User: I have a 75-residue minibinder against an oxidoreductase FAD/NAD(P)-binding domain-containing protein from Penicillium vulpinum. How does it sit?

Target: MWYTKGHFRKIGMVAGGTGVMPMYQLIRAICENDTGTTEVSLLYANRSESDILLCGELERFARQYAKNFRLRYILDSAPEGWTYGSGYVDRTVLAEQLPALSPDTKVMLCGPPGMVNATKKNLFALSIAKPG

Starting binder: QSSSSITLKLKGVKDVFGKPVKFVRFTFDKKTKFLTMSVGDDDDEEVEFELVVPPDEDEVEAFIDFLLRTLFFPQ

Backbone model:
Amino acid sequence: MWYTKGHFRKIGMVAGGTGVMPMYQLIRAICENDTGTTEVSLLYANRSESDILLCGELERFARQYAKNFRLRYILDSAPEGWTYGSGYVDRTVLAEQLPALSPDTKVMLCGPPGMVNATKKNLFALSIAKPG
Amino acid sequence: QSSSSITLKLKGVKDVFGKPVKFVRFTFDKKTKFLTMSVGDDDDEEVEFELVVPPDEDEVEAFIDFLLRTLFFPQ
Repeated sequence: MWYTKGHFRKIGMVAGGTGVMPMYQLIRAICENDTGTTEVSLLYANRSESDILLCGELERFARQYAKNFRLRYILDSAPEGWTYGSGYVDRTVLAEQLPALSPDTKVMLCGPPGMVNATKKNLFALSIAKPG
Repeated sequence: QSSSSITLKLKGVKDVFGKPVKFVRFTFDKKTKFLTMSVGDDDDEEVEFELVVPPDEDEVEAFIDFLLRTLFFPQ
């Protein structure tokens, strides 16, 4: 496949709720089959900590494949002592947490329609505001 | 025409949760460069996962192939 040849060097993923499930499958495939040429950044949005699916598996992959995989959570209602983000997935969060939008960067979205539609608009705004 | 789609009928395929998958549809919007993947079976309504990637045309087919292999035909 092209990305096993390093064609996709940077992949940003924005998942909400159960949308993490297909993302996890792709993350596993990239981490286990890529020799370190593809970077994956996952921004995983949920309402609360109890809604996070696959957290053990995702955190294990972030530790094992730290050179290839970066994990970030963002919660509407973060518990005390939460070390990741809280609030909405807005344009600022996307710009900070995803790879720079360039020809070698691809962004994948999966989750509730409201989050997906809002993220599409923010990504489009970021892409036209950034030179090349 | 701003978008195009491909539908693949699948036999004996299950998703990562063991649910039957009878078809997969990919829709590419040439204006936005978003690629959408929809899945479903004969007895249920279409289940859509929106996987959005801003690839060029040469990359779309290879990415679709990657998604199919990774999600539905694992090695």

Reply: Its fourth strand, through Phe49 to Pro54, runs beside target Lys106 to Cys110. Its helix lays Phe63, Phe66, Leu67, Thr70 and Leu71 across a largely hydrophobic surface that includes target Trp2, Pro22, Leu26 and Met108. Binder Glu50 and Glu59 form salt bridges with target Lys120 and Lys106, respectively. All structures and binding effects here are computed, with no binder made or measured.

User: Binder Val52 rests on target Leu109, and binder Pro54 on target Lys106. Describe the change in predicted affinity from Val52→Ala + Pro54→Leu.

Reply: Predicted affinity rises, and this becomes the current lead. Both new residues only graze the target around its Val107, and binder Glu50 stops packing against target Lys120, so the contacts don't explain the gain.

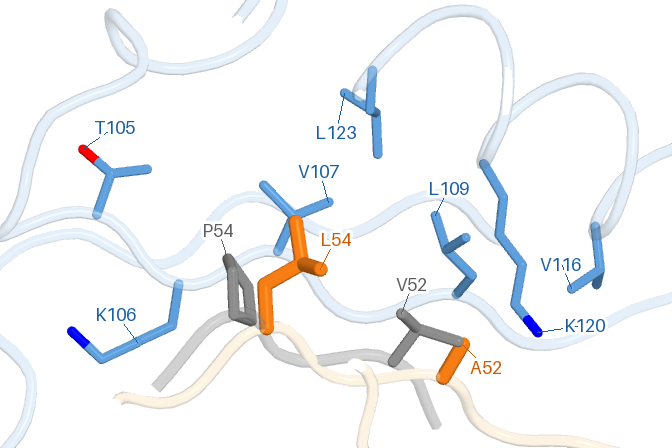
Val52→Ala + Pro54→Leu near target Lys106, Val107 and Leu109, with old side chains gray, new ones orange and target residues blue. Each close-up shows one of several predicted models, with close polar atoms joined by dashes; a bond that most other predictions lack is treated as absent in the text.

User: Binder Leu51 touches target Met108, while binder Phe66 covers target Trp2, Tyr3, Leu26 and Ile30. After Leu51→Val + Phe66→Val, how well should it bind?

Reply: Probably less well than the current lead. Val51 keeps its contact, but Val66 only brushes target Trp2. Lost aromatic bulk is a likely cause, though this step doesn't separate the mutations.

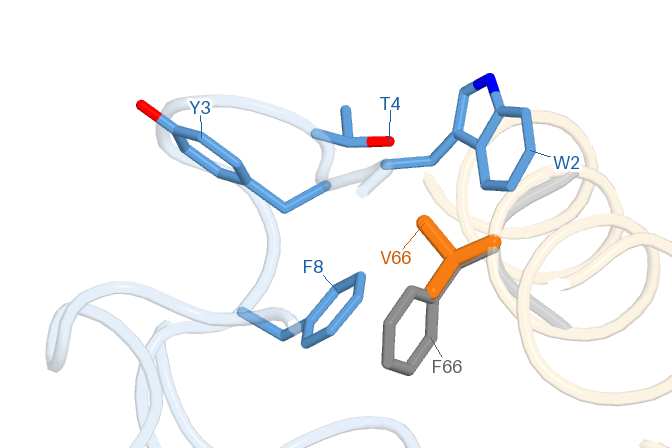
Phe66→Val near target Trp2, Tyr3 and Phe8, with the old binder laid onto the new pose.

User: Binder Ala52 skims target Val107 to Leu109, and Phe66 has those same partners. Would Ala52→Arg + Phe66→Tyr hurt the binder's grip?

Reply: Yes, it is predicted to weaken binding. Arg52 hardly reaches target Val107, and Tyr66 meets target Tyr3 and Phe8, leaving Leu26 and Ile30. That nonpolar patch may disfavor a hydroxyl, though the arginine could also contribute.

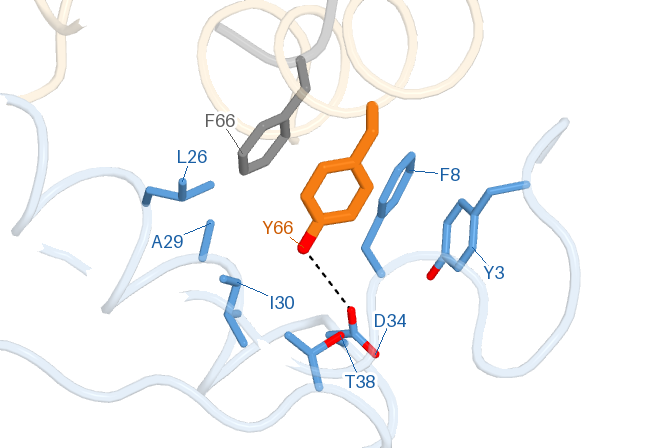
Phe66→Tyr among target Tyr3, Phe8, Leu26 and Ile30.

User: Binder Phe34, in the third strand, leans on target Lys120. Does Phe34→Leu weaken or strengthen binding?

Reply: It weakens predicted binding. Leu34 makes only glancing contact with that lysine, suggesting that the broad ring covers its hydrocarbon stem better.

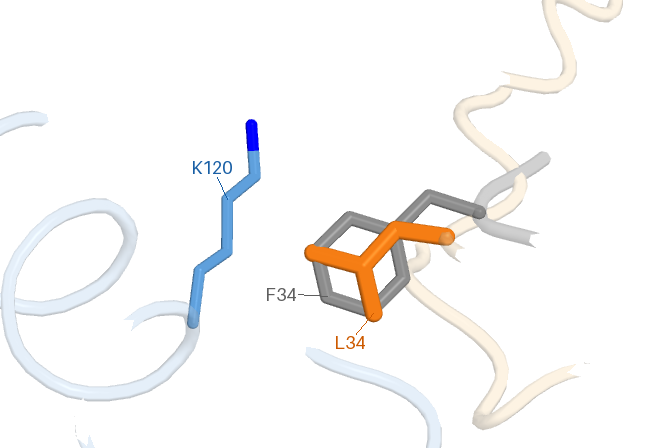
Phe34→Leu beside target Lys120.

User: Binder Leu51 lies against target Met108. Tell me if Leu51→Lys compromises binding.

Reply: Yes, predicted binding is badly compromised. No reliable pose emerges, so the new contacts are unknown. The cost of burying a charge against a hydrophobic strand is a plausible reason.

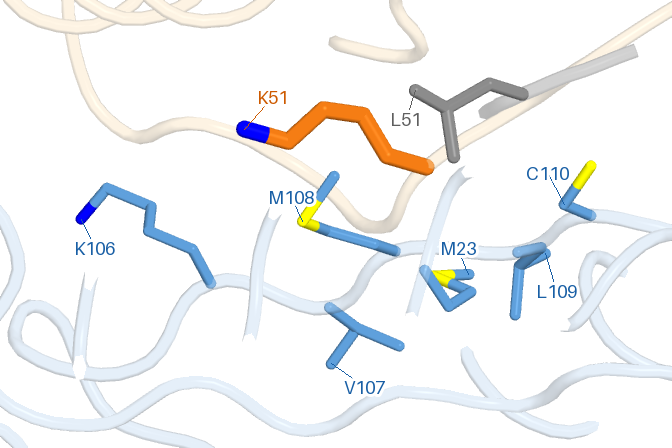
Leu51→Lys near target Met108 and Cys110, with the variant laid onto the earlier pose.

User: Binder Glu48, in the fourth strand, has no steady partner, and helix residue Ala62 touches target His7. How's binding affected by Glu48→Gly + Ala62→His?

Reply: Very positively, in the prediction, and both mutations join the current lead. Gly48 has no steady partner either, and His62 still meets target His7. Elsewhere, binder Asp56 gains a salt bridge to target Lys106, binder Phe34 reaches target Leu109, and binder Leu51 moves from target Met108 to Cys110. Binder Glu50 loses its salt bridge. The interface may settle better overall, but neither mutation alone can be credited.

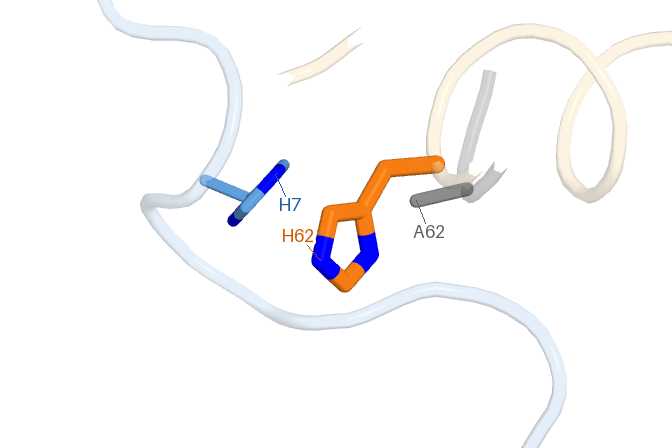
Ala62→His beside target His7.

User: Binder Thr70, in the helix, sits on target Leu26. Describe what Thr70→Val does to predicted affinity.

Reply: Predicted affinity falls sharply. Val70 touches target Trp2, Leu26 and Ala29, while contacts rearrange along the binder's strands. The added local packing doesn't explain the drop. Since the two side chains are similar in size, the hydroxyl may matter.

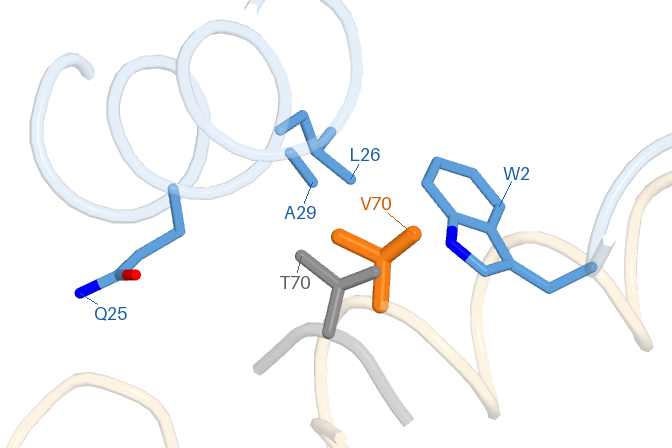
Thr70→Val among target Trp2, Gln25, Leu26 and Ala29.

User: In the binder's helix, Arg69 touches target Trp2, and Leu71 covers target Pro22, Gln25 and Leu26. After Arg69→Lys + Leu71→Met, how well does it bind?

Reply: Much less well, by prediction. The pose shifts, Lys69 has no steady partner, and Met71 keeps only target Gln25, adding a backbone hydrogen bond. Lost packing at either position could unseat the helix.

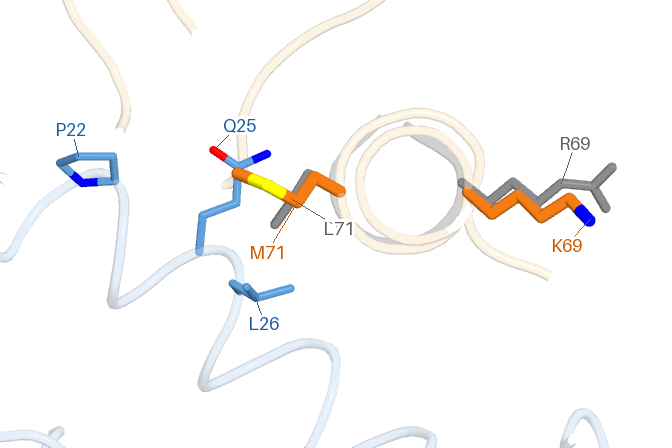
Arg69→Lys + Leu71→Met with target Pro22, Gln25 and Leu26, the old binder laid onto the new pose.

User: Binder Ser5, in the first strand, makes no lasting target contact. Would Ser5→Thr hurt the grip?

Reply: Yes, it is expected to weaken binding greatly. The variant can't be placed on the target with confidence, and the contacts offer no explanation.

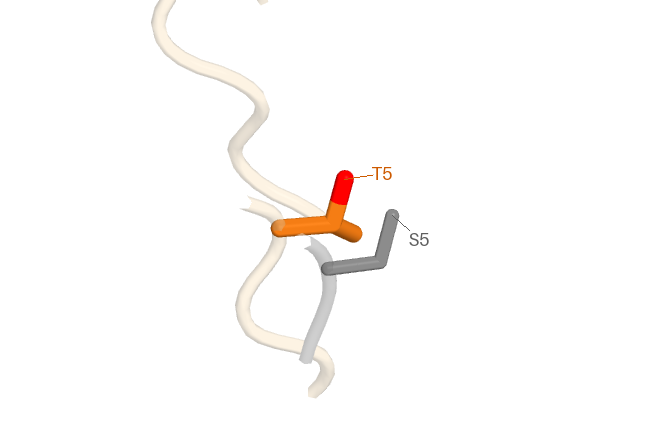
Ser5→Thr, with no target residue close enough to draw.

User: Binder Val16, in a loop, touches target Met21, Pro22 and Gln25. Does Val16→Pro weaken or strengthen binding?

Reply: Neither; predicted binding is about steady, so the current lead keeps valine. Pro16 retains target Pro22 and Gln25, so another small nonpolar residue seems adequate.

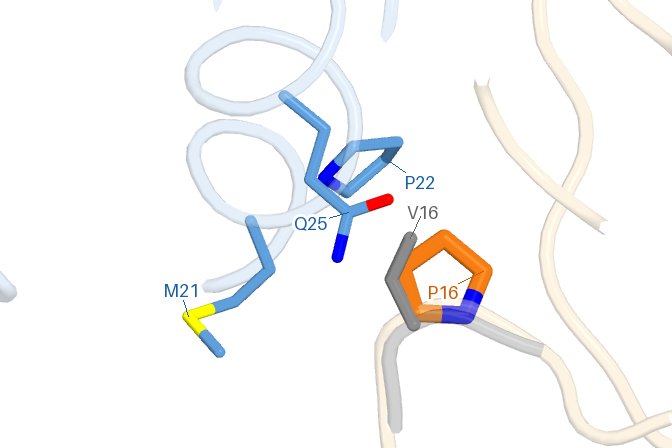
Val16→Pro beside target Met21, Pro22 and Gln25.

User: Binder Pro55, in the loop after the fourth strand, has no steady target partner. Tell me if Pro55→Val compromises binding.

Reply: It doesn't; predicted binding strengthens, and Val55 enters the current lead. It has no steady partner either, so contacts don't account for the gain. Removing proline's backbone constraint may help the neighboring strand settle.

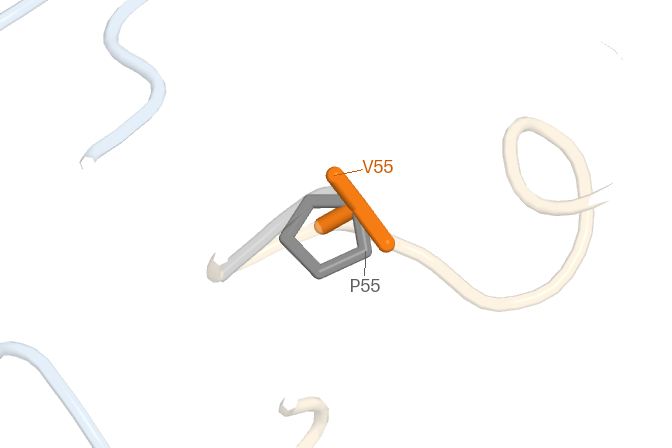
Pro55→Val, with no target residue near enough to show.

User: Binder Leu51 now touches target Cys110. Binder Leu54 nestles among target Val107, Ile128 and Ala129, with a backbone hydrogen bond to that valine. How's binding affected by Leu51→Lys + Leu54→Arg?

Reply: Very negatively, as modelled. Lys51 contacts target Pro22 and Cys110. Arg54 keeps the backbone bond but trades its packing for a hydrogen bond to target Ser127. Charge probably suits these nonpolar sites poorly, consistent with Leu51→Lys alone.

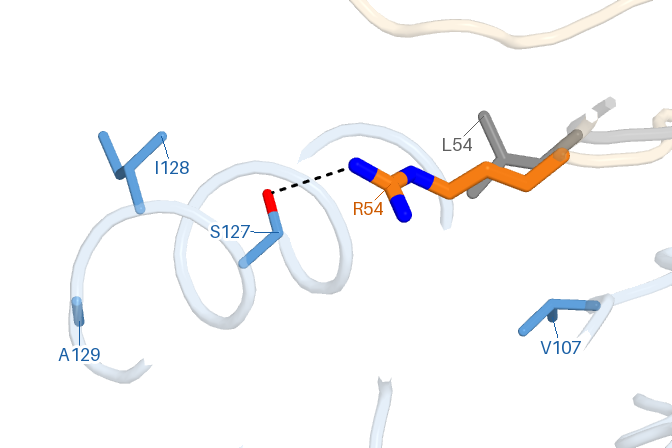
Leu54→Arg near target Val107, Ser127, Ile128 and Ala129.

User: In the binder's helix, Glu59 forms a salt bridge with target Lys106, and Phe63 presses on target Lys106 and Met108. Describe the change in predicted affinity from Glu59→Gln + Phe63→Ile.

Reply: Predicted affinity falls. Gln59 hydrogen-bonds to the lysine, Ile63 moves to target Phe8, and binder Asp56 loses its salt bridge too. Weaker charge pairing may contribute, though neither mutation is isolated.

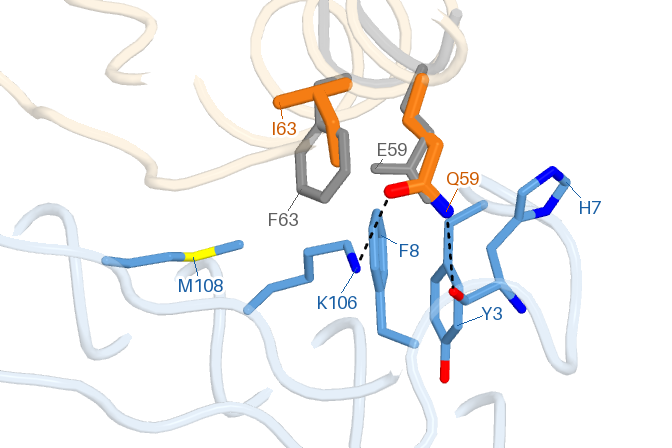
Glu59→Gln + Phe63→Ile near target Phe8, Lys106 and Met108.

User: Starting from those same contacts, how well should it bind after Glu59→Asp + Phe63→Arg?

Reply: Probably less well than the current lead. Asp59 has no steady partner, and Arg63 sits near target Lys106. The shorter acid may fall out of reach, while the two positive charges probably repel.

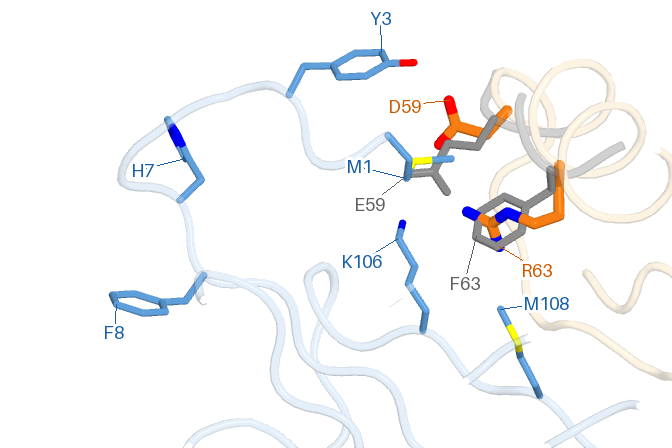
Glu59→Asp + Phe63→Arg near target His7, Lys106 and Met108.

User: Binder Thr70 now touches target Gln25, Leu26 and Ala29, and binder Phe63 remains on target Lys106 and Met108. Would Phe63→Ile + Thr70→Lys hurt the grip?

Reply: Yes, modelled binding weakens. Ile63 touches target Trp2, and Lys70 keeps only target Ala29. A long, charged side chain may fit poorly against the target's helix, although either mutation could be responsible.

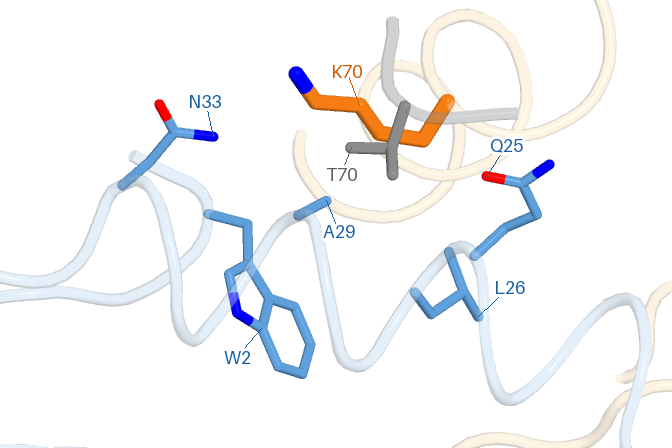
Thr70→Lys near target Gln25, Leu26 and Ala29.

User: Binder Ala52 shares a backbone hydrogen bond with target Leu109, and binder Phe63 sits as before. Does Ala52→Val + Phe63→Ile weaken or strengthen binding?

Reply: Neither; computed binding is about level, and the current lead stays. Val52 keeps the bond and adds packing against target Leu109 and Lys120, while Ile63 meets target Phe8. Either isoleucine costs little here or the valine offsets it.

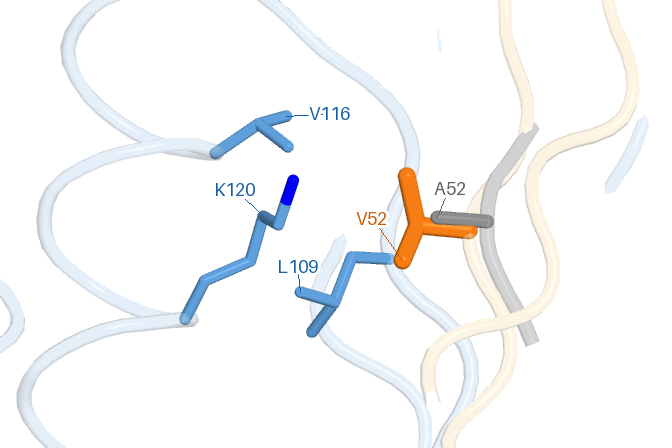
Ala52→Val near target Leu109, Val116 and Lys120.

User: Binder Leu67 rests on target Leu26, and binder Phe63 on target Lys106 and Met108. Tell me if Phe63→His + Leu67→Trp compromises binding.

Reply: Yes, predicted binding is compromised. His63 turns to target Tyr3, Trp67 stays on target Leu26, and binder Asp56 loses its salt bridge. Added polarity, added bulk or both may disturb the helix's fit.

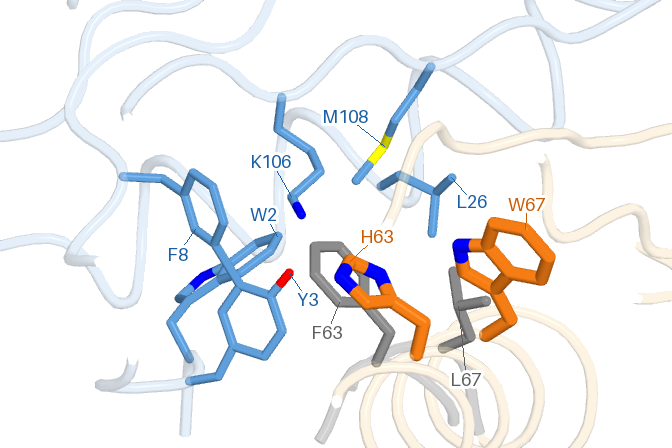
Phe63→His + Leu67→Trp among target Tyr3, Leu26, Lys106 and Met108.

User: Binder Phe49 covers target Pro22, and binder Glu59 pairs with target Lys106. How's binding affected by Phe49→Met + Glu59→Lys?

Reply: The predicted effect is strongly negative. Met49 touches target Gly19, Pro22 and Cys110, but Lys59 has no steady partner, and both salt bridges to target Lys106 vanish. Charge reversal is a plausible cause, though losing the ring may also matter.

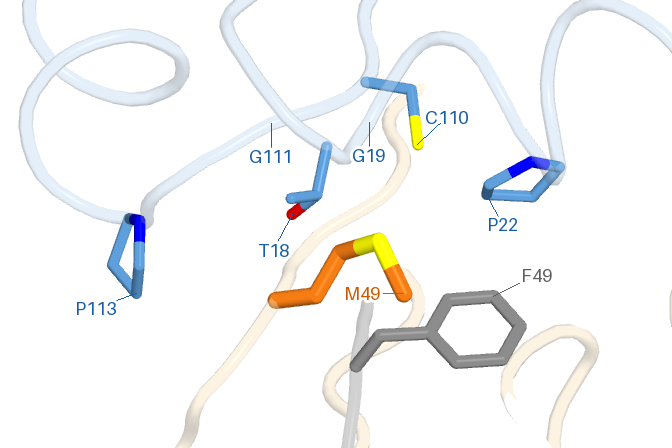
Phe49→Met near target Gly19, Pro22 and Cys110.

User: Binder Thr32, in a loop, touches target Phe124 and Pro131, while binder Leu71 covers target Pro22, Gln25 and Leu26. Describe the change in predicted affinity from Thr32→Gly + Leu71→Lys.

Reply: Predicted affinity falls steeply. Neither new residue holds a steady target contact. Glycine has no side chain to pack and lysine favors water, so two separate footholds probably loosen.

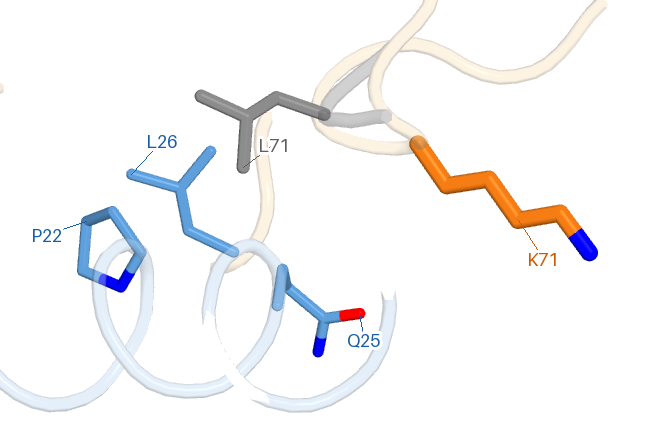
Leu71→Lys near target Pro22, Gln25 and Leu26.

User: Which design comes out best overall?

Reply: The current lead, carrying Glu48→Gly + Val52→Ala + Pro54→Leu + Pro55→Val + Ala62→His. It is predicted to bind far better than the starting design, with a confidently modelled interface.

Final binder: QSSSSITLKLKGVKDVFGKPVKFVRFTFDKKTKFLTMSVGDDDDEEVGFELAVLVDEDEVEHFIDFLLRTLFFPQ

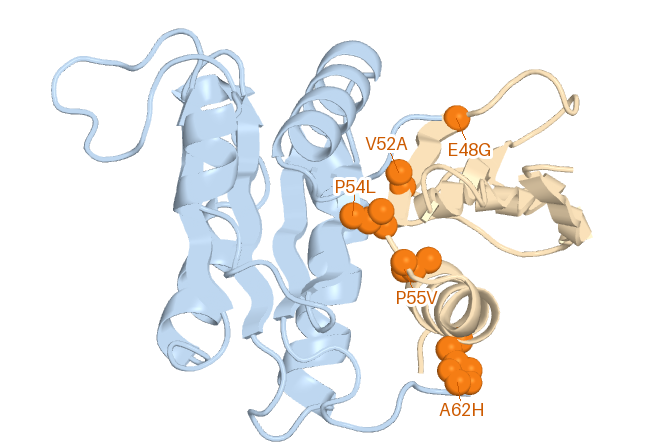
The whole final complex, with the target pale blue, the binder pale orange and side chains that differ from the start as orange spheres.

User: What does this target want from a binder?

Reply: The predictions favor a paired strand flanked by hydrophobic packing. Binder Ala52 and Leu54 make backbone hydrogen bonds to target Leu109 and Val107, while nonpolar side chains at binder positions 51, 53 and 54 cover that strand. An aromatic ring at binder position 34 spans target Leu109, Lys120 and Phe124.

On the binder's helix, they favor aromatic Phe66, small polar Thr70, and aliphatic Leu67 and Leu71 around target Leu26, with a hydrophobic residue at 63. Binder Asp56 and Glu59 supply negative charge beside target Lys106. Binder Gly48 with His62, and Val55, are also favored, perhaps indirectly, while position 16 accepts valine or proline.

They disfavor lysine at binder position 51, leucine at 34, valine at 70 and, for unclear reasons, threonine at 5. With less certainty, because the mutations come in pairs, they also argue against shrinking Phe66 or placing positive charge at 54, 59, 63, 70 or 71.